# Substitutions in a nanobody against ribosomal protein eL30

The target was large ribosomal subunit protein eL30.

Target sequence: MVAAKKTKKSLESINSRLQLVMKSGKYVLGYKQTLKMIRQGKAKLVILANNCPALRKSEIEYYAMLAKTGVHHYSGNNIELGTACGKYYRVCTLAIIDPGDSDIIRSMPEQTGEK

Starting nanobody, numbered sequentially along the chain: QVQLVESGGGLVQAGGSLRLSCAVSGRTFSKYFLGWFRQAPGKEREFVAGILGPGGTTYVADSAKGRFTISRDNAKNSVYLQMDSLKPEDTALYYCAAIELVPYGDTGFYTWEIYWGQGTQVTVSS

Modelled complex:
């Protein structure tokens, strides 16, 4: 097989899972709050819009690696991510603290990487 | 396949200095997060210092802040850890690591792959 295995289900699924976090879980939005939660070890997953500035993205990814926080690159820009969060403003980055009823954390790959 | 070879370890008196080197070969050097970790007997491996990409942003663990400096030489594909004001508690096997953020299929999620060197021993006597 084959080219990338991206499916329509994976995109729709992330939006639905995120909306359920917004209703039933705990989260923070925005670069400063996201980085704070990662560094405190409270973030389980960080989501980055596809137009997140490269330096900001790299910094968040680095701290996520240290804290073993999951990383998701959202396929949409910060307008689309904001809409997915149910907000009237742009969201470039966000962190999920408690998924609530959402299975978004269970859908993450296991963190590995040692050889 | 990436390979990492550490050098520069040894025995040093407390208060002394030591410079560790890590040669990185195989894949393109510039795309990795590069760093140093250490493991003392009976303890888990812990982060010491890291350097991010060609831009050279550095990160140093609180236990080493102000004493250790990480740097890289892209022309030599090498990473360095300058260790000053060494203490007996710095005694450990020091590992160089290359870290790659890897997409997990087309799901949007990422994992980390970490490539380790074999380590170089640093022993700080009182």
């Amino acid at each position: 097989m084959v080219a990338a295995k991206k499916t329509k289900k994976s995109l729709e699924s992330i939006n639905s899972r995120l909306q359920l976090v917004m209703k039933s879980g705990k989260y923070v939005l925005g670069y400063k709050q996201t980085l704070k939660m990662i560094r405190q070890g409270k973030a389980k997953l960080v989501i980055l819009a596809n137009n997140c500035p490269a330096l900001r993205k790299s910094e968040i990814e680095y701290y996520a690696m240290l804290a073993k926080t999951g990383v998701h690159h959202y396929s949409g820009n910060n307008i689309e991510l904001g809409t997915a969060c149910g907000k009237y403003y742009r969201v470039c980055t966000l962190a999920i603290i408690d998924p609530g009823d959402s299975d978004i954390i269970r859908s993450m790959p296991e963190q590995t990487g040692e050889k | 396949q990436v390979q990492l070879v550490e050098s520069g370890g040894g025995l040093v008196q407390a208060g002394g200095s030591l410079r560790l080197s890590c040669a990185v070969s195989g894949r393109t050097f510039s795309k990795y997060f590069l760093g140093w970790f250490r493991q003392a007997p009976g303890k888990e491996r812990e982060f010491v210092a890291g350097i991010l990409g060609p831009g050279g942003t550095t990160y140093v663990a609180d236990s080493a802040k102000g004493r250790f400096t990480i740097s890289r030489d892209n022309a030599k594909n090498s990473v360095y850890l300058q260790m000053d004001s060494l203490k007996p508690e710095d005694t450990a096997l020091y590992y160089c690591a290359a870290i790659e953020l890897v997409p997990y299929g087309d799901t949007g999620f990422y994992t980390w792959e970490i490539y380790w060197g074999q380590g170089t021993q640093v022993t700080v006597s009182s």

All structures and binding outcomes described here were computed, and none was measured experimentally.

## L101->F + G108->K + Y110->F

The first variant changed three residues in the binder's CDR3 loop. L101 had rested against target E61, while the backbone of G108 hydrogen-bonded to target H72 and H73. Y110 had made backbone hydrogen bonds to target V71 and Q111, and both packed against and hydrogen-bonded to target H73.

Predicted binding was greatly reduced, so the starting design remained the incumbent. The variant could not be placed reliably on the target, and the loss could not be assigned to any one substitution.

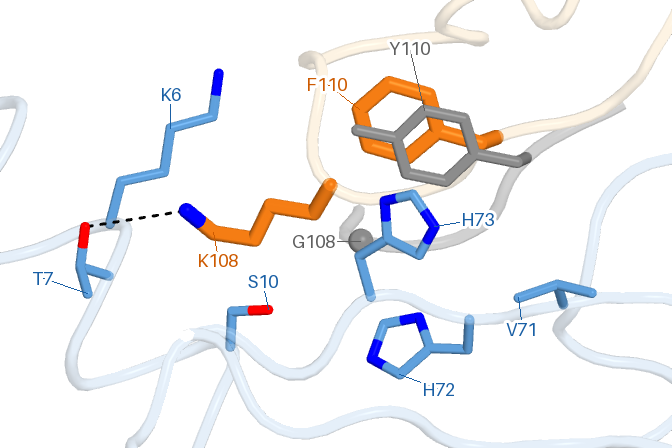
Binder Y110->F and G108->K near target V71, H72 and H73, with old side chains in gray, new ones in orange and target residues in blue. These views use one predicted model apiece and draw its polar contacts as dashes; the description keeps to bonds found in a majority of the models.

## Y110->W

Binder Y110, which lay against target H73 and paired its backbone with target V71, was changed alone to tryptophan.

This variant was a poorer predicted binder and was dropped. It yielded no dependable binding geometry, though one possibility is that the double ring was too bulky to sit beside the target strand.

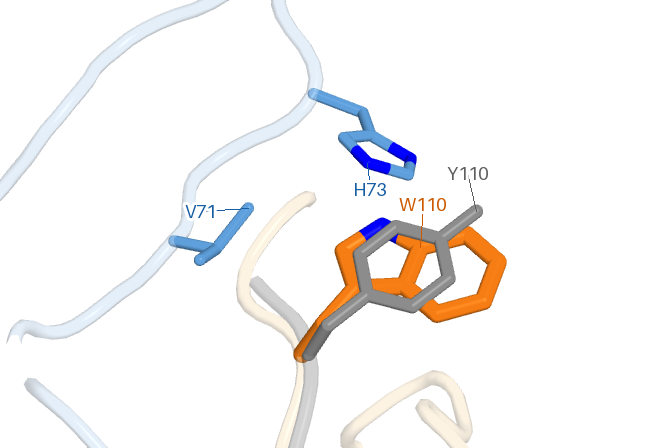
Binder Y110->W beside target V71 and H73.

## Y110->V

The same tyrosine became valine, removing the ring and hydroxyl from beside target H73.

The result was expected to be a much stronger binder and became the incumbent. V110 kept the backbone pairing with target V71 and packed against both V71 and H73, although binder G108 lost its hydrogen bond to target H72. Valine is compact, branches close to the backbone and favors extended conformations, which probably suited a segment running alongside a target strand.

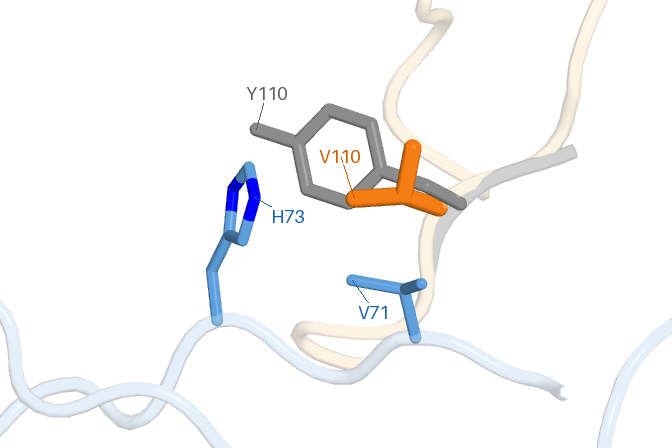
Binder Y110->V with target V71 and H73.

## F109->L

Leucine replaced the neighboring CDR3 residue, F109, whose ring had nestled among target I14, L45, H72, M108 and P109.

The variant was predicted to bind far more weakly, and phenylalanine stayed. No trustworthy complex emerged. Since leucine is also hydrophobic, the result suggested that this site needed the size or flat shape of an aromatic ring as well as its nonpolar character.

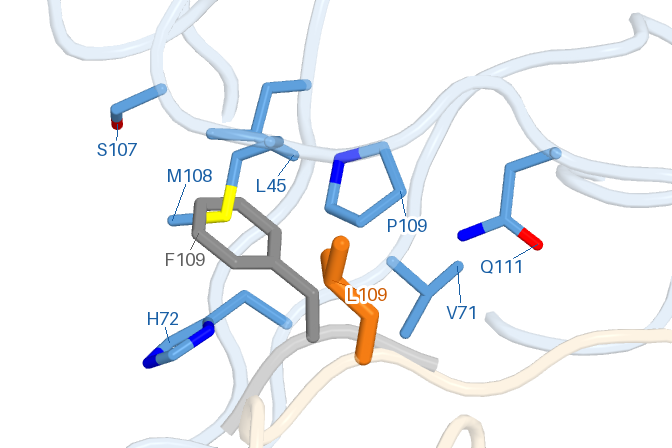
Binder F109->L among target L45, H72, M108 and P109.

## T57->D + G108->S + F109->G

This variant combined one CDR2 substitution with two in CDR3. Binder T57 had only grazed target L55, G108 had paired its backbone with target H73, and F109 had occupied the largely hydrophobic patch around target L45 and M108.

Together the substitutions were expected to hurt badly, and none was kept. The binder's position became uncertain. Removing the F109 ring was a plausible cause given the leucine result, but the other changes may have contributed.

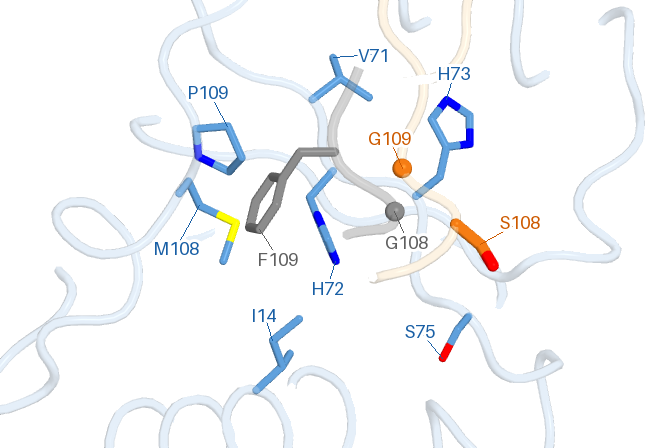
Binder F109->G and G108->S near target I14, H72, H73, M108 and P109.

## G108->S + V110->N

Polar side chains were introduced on both sides of binder F109. G108 and V110 had made backbone hydrogen bonds with target H73 and V71, respectively, and the valine had packed against both.

Predicted binding was sharply reduced, leaving the incumbent in place and no reliable contacts to inspect. Asparagine may have forfeited valine's nonpolar packing, or serine may have disturbed a backbone shape that glycine allowed.

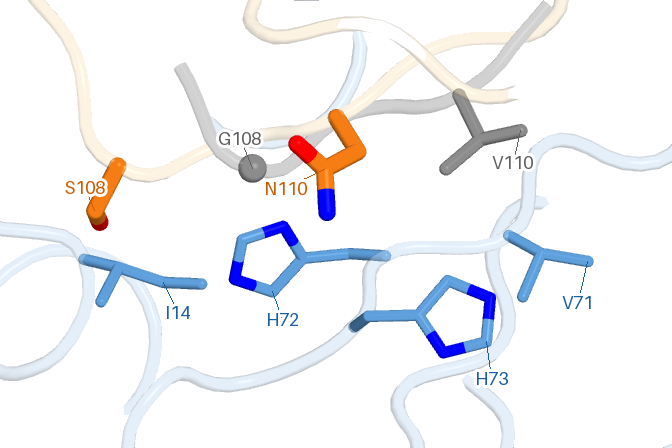
Binder V110->N and G108->S alongside target V71, H72 and H73.

## F33->K + P54->A

In the binder's CDR1, F33 had leaned on the helical target residue Y62 and was changed to lysine. In CDR2, P54, which had no consistent target contact, became alanine.

The pair made a better predicted binder and was carried forward. K33 still packed against target Y62 and added a salt bridge to target E61. Elsewhere, the backbone of binder L34 hydrogen-bonded to target Y62, binder F37 reached target L66, and binder Y59 traded contact with target Y62 for E59. Lysine offers both a hydrocarbon stem and a charged tip, which may explain the gain, but removing the proline could also have relaxed CDR2.

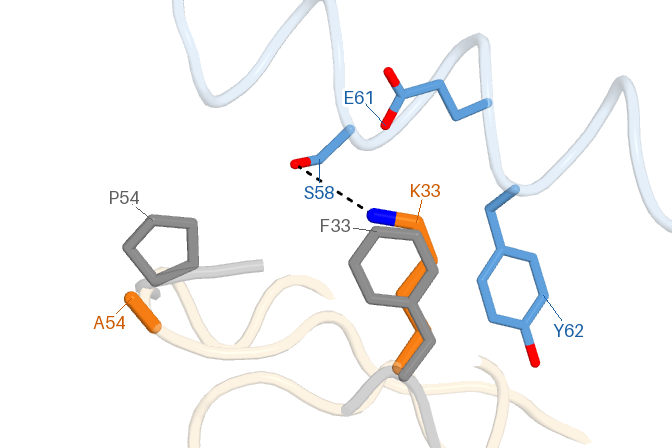
Binder F33->K and P54->A with target S58, E61 and Y62.

## G50->V + I114->T

Binder G50, in CDR2, had only brushed target Y62. I114, in CDR3, had packed against target M65 and E114 and paired its backbone with target G113 and K115. They became valine and threonine.

This variant was expected to be a much weaker binder and was set aside. V50 packed against target Y62 and binder Y59 gained a hydrogen bond to target E59, but binder L34 lost its bond to Y62. T114 retained only a glancing contact with target K115. Releasing the target's tail probably mattered, although the valine could have shared the blame.

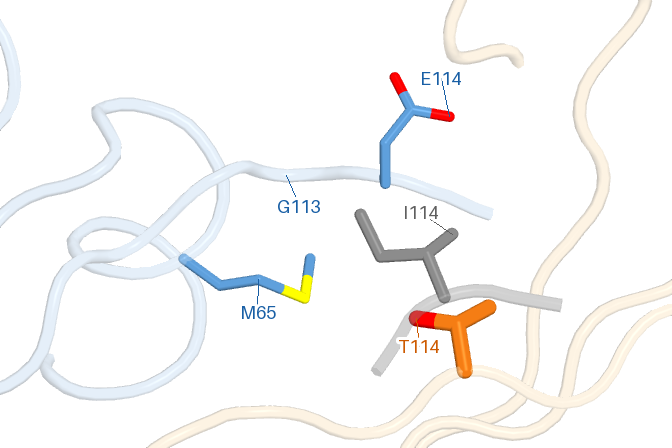
Binder I114->T near target M65, G113 and E114.

## G53->N

Asparagine replaced binder G53, a CDR2 residue without a lasting contact with the target.

Predicted binding was essentially unchanged, and the incumbent was retained. N53 just reached target S58, apparently too peripheral a contact to matter much.

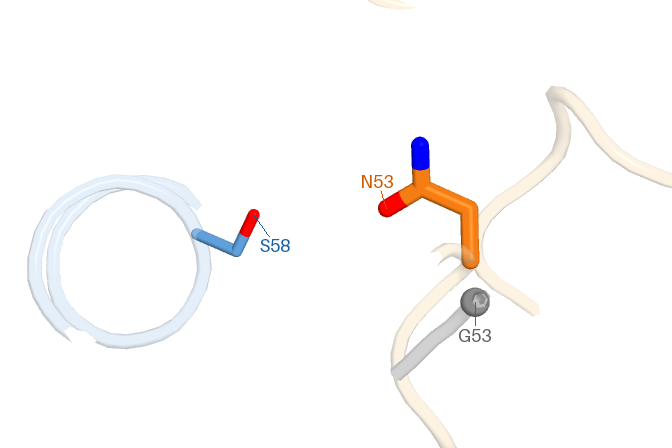
Binder G53->N next to target S58.

## G50->V + G53->N

Two CDR2 glycines were replaced together: G50, at the fringe of target Y62, and G53, which had no regular partner.

The combination was expected to hurt and was not adopted. V50 packed against target Y62, while N53 made no stable contact. Binder L34 again lost its hydrogen bond to Y62, and binder I114 lost its backbone bonds to target G113 and K115. Because G53->N alone had been neutral, valine seemed the likelier cause, perhaps by shifting how this version of the binder sat on the helix.

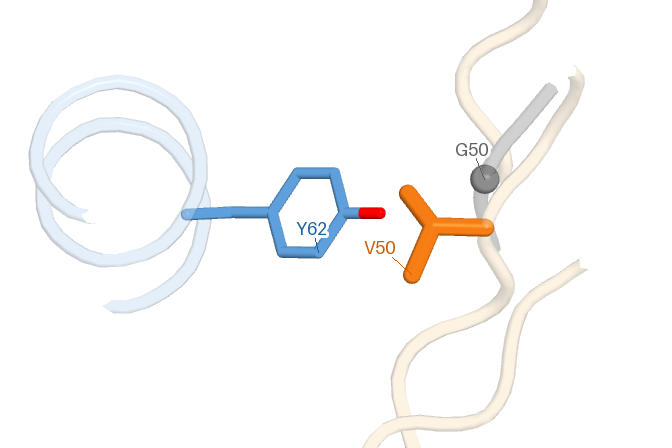
Binder G50->V against target Y62.

## K33->F + G50->V + G53->N

The same CDR2 pair was joined by a return to phenylalanine at binder position 33, where lysine had formed a salt bridge with target E61 and packed against target Y62.

Predicted binding was improved, and all three substitutions entered the incumbent. F33 spread across target S58, E61 and Y62, V50 packed against Y62, and N53 skimmed S58. Binder A54 met target A54, binder Y59 regained target Y62, and the backbone of binder W112 bonded to target T112. Binder L34 and F47 lost their contacts with target Y62, as did binder F37 with target L66.

Only residue 33 distinguished this variant from the previous one, so phenylalanine was preferred to lysine when V50 and N53 were present. The ring and the valine may have formed a joint nonpolar surface around target Y62 that was worth more than the salt bridge.

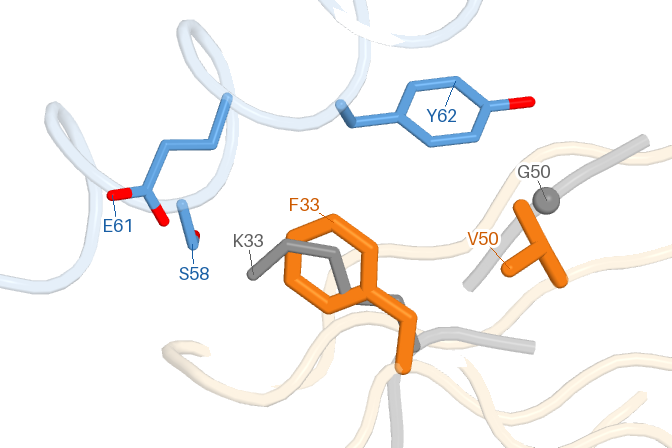
Binder K33->F and G50->V with target S58, E61 and Y62.

## W112->E

Glutamate replaced binder W112 in CDR3. The tryptophan had packed against target E61, A64, M65 and V71, spanning helix and strand, and hydrogen-bonded to target Q111 and T112.

The variant was a far poorer predicted binder and was discarded. It had no well-defined placement on the target. The substitution probably stripped away a broad packing surface while bringing a negative charge close to target E61.

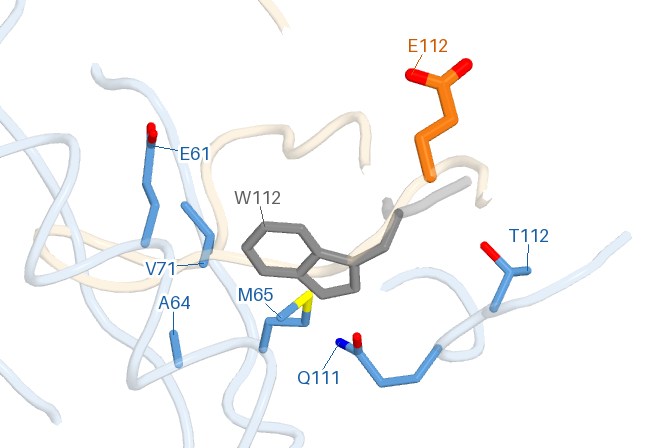
Binder W112->E, overlaid on the earlier design's pose, near target E61, A64, M65 and V71.

## L52->K + A54->L

In CDR2, binder L52 had lain across target S58, E59 and Y62, and binder A54 had touched the target's own A54. They became lysine and leucine.

Predicted binding was strongly reduced, so neither was kept. K52 touched only target S58 and formed no salt bridge with target E59, while L54 found no steady partner. Binder F47 gained target L66, but binder F33 lost target S58 and E61, and binder W112 lost its bond to target T112. One or both substitutions apparently loosened the fit along the helix.

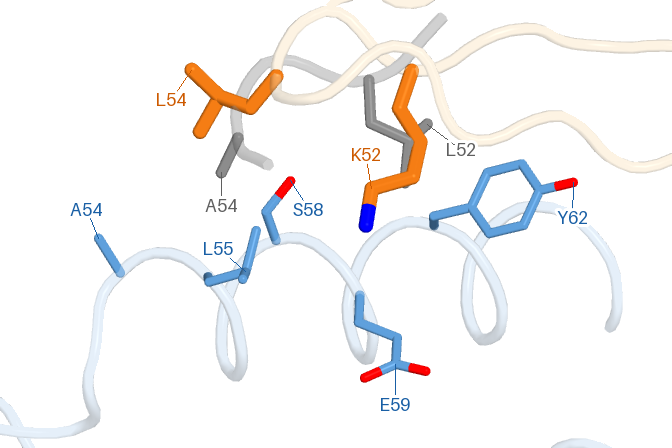
Binder L52->K and A54->L near target A54, S58, E59 and Y62.

## Y59->V + G108->L

Valine replaced CDR2 residue Y59, which had packed against target Y62 and Y63. Leucine replaced CDR3 residue G108, the backbone partner of target H73.

This design was predicted to bind much more weakly, and the incumbent stood. V59 reached only target Y62. L108 packed against target I14 and H72 and made a backbone bond to H72, but the H73 pairing disappeared. Binder T111 also lost target P109, and binder W112 lost target V71 and T112. The leucine may have gained its contacts by displacing the loop, though its effect was not separated from that of losing the tyrosine.

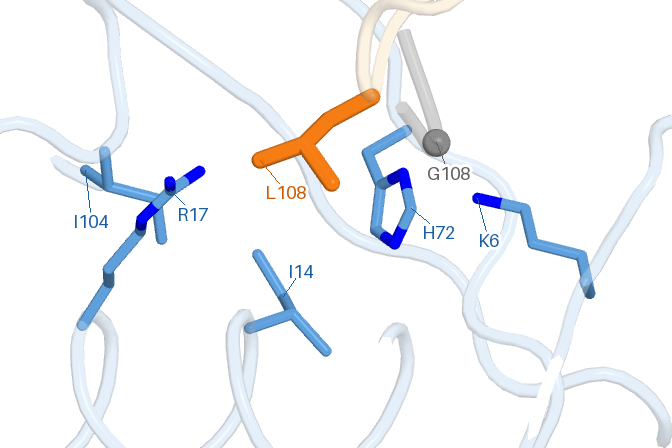
Binder G108->L near target I14 and H72, with the old binder overlaid on the new pose.

## V50->P + W112->Y

Binder V50, against target Y62, became proline. Binder W112, which had covered target E61, A64, M65 and V71, became tyrosine.

The pair was expected to hurt severely and was rejected. P50 still touched target Y62. Y112 packed against target M65 and Q111 and made backbone bonds to Q111 and G113, but no longer reached E61, A64 or V71. Binder L34 and F47 gained helix contacts, while binder A54 and Y59 lost some. A single ring probably could not span tryptophan's site, and proline may also have strained the backbone.

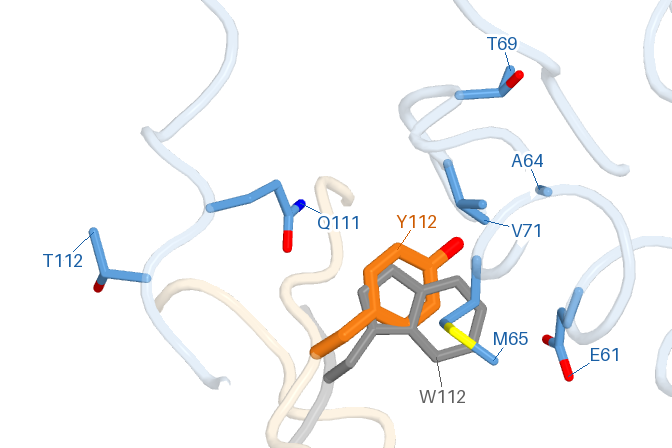
Binder W112->Y among target E61, A64, M65, V71 and Q111.

## F109->N + W112->V

Two aromatic CDR3 residues were replaced with smaller ones. F109 had contacted target L45, H72, S107, M108 and P109, and W112 had bridged the target's helix and its strand at V71.

The variant was expected to be a far weaker binder, so both aromatics stayed. No convincing bound arrangement was found. The loss of two large packing surfaces was the likely reason, although their shares could not be separated.

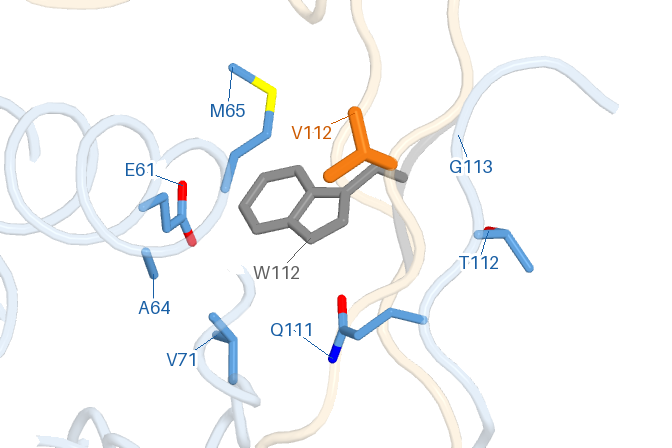
Binder W112->V, overlaid on the earlier design's pose, with target E61, A64, M65 and V71.

## Y59->R

Arginine replaced binder Y59, the CDR2 ring that had rested against target Y62 and Y63.

Predicted binding was reduced, and tyrosine was retained. R59 packed against target Y62 and hydrogen-bonded to Y63, while binder W112 lost contact with target V71. The new hydrogen bond apparently did not compensate for the loss of aromatic packing against both tyrosines.

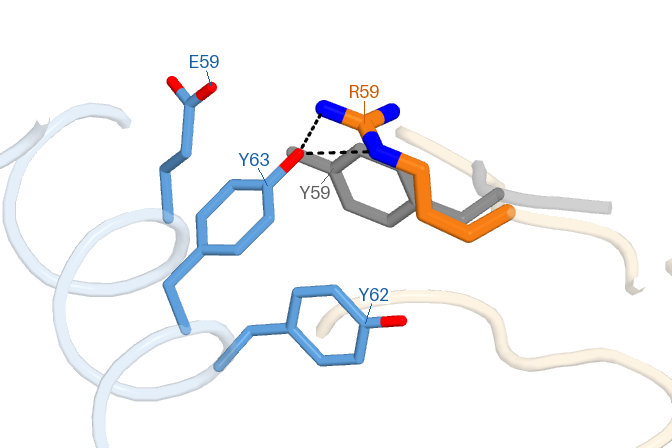
Binder Y59->R beside target E59, Y62 and Y63.

## G50->V + G53->N + P54->A + Y110->V

The best design overall came from the K33->F + G50->V + G53->N variant. Position 33 had returned to its original phenylalanine, leaving four net substitutions. The design had a confidently modelled interface and was predicted to bind far more tightly than the starting nanobody.

Final sequence: QVQLVESGGGLVQAGGSLRLSCAVSGRTFSKYFLGWFRQAPGKEREFVAVILNAGGTTYVADSAKGRFTISRDNAKNSVYLQMDSLKPEDTALYYCAAIELVPYGDTGFVTWEIYWGQGTQVTVSS

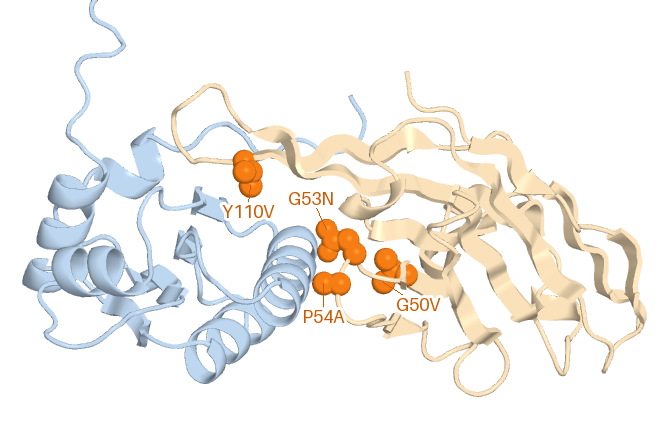
The whole final complex, with the target in pale blue, the binder in pale orange and side chains that differ from the start as orange spheres.

## What the predictions favored

The predictions favored a CDR3 that paired its backbone with the target strand at V71 and H73, using binder G108 and V110. Valine at 110 gave the clearest gain from a single substitution, and tryptophan there was worse than tyrosine. Two large aromatics appeared to anchor the loop: F109 in the patch around target L45, M108 and P109, and W112 between target M65 and V71. Every variant that replaced either fared much worse. The same held for binder G108 and I114, although they were only changed alongside other residues.

On the target helix around Y62, the predictions favored aromatic and nonpolar packing from binder F33, V50, L52 and Y59, with a small alanine at 54, while position 53 accepted either glycine or asparagine. These choices depended on their neighbors: V50 was part of an improvement with F33, but not with K33.

The changes to avoid were shrinking the aromatic anchors, crowding the strand-pairing segment and, in most cases, putting charges at packing positions. Lysine at binder position 33, where it could reach target E61, was the only new charge that appeared in a better predicted binder.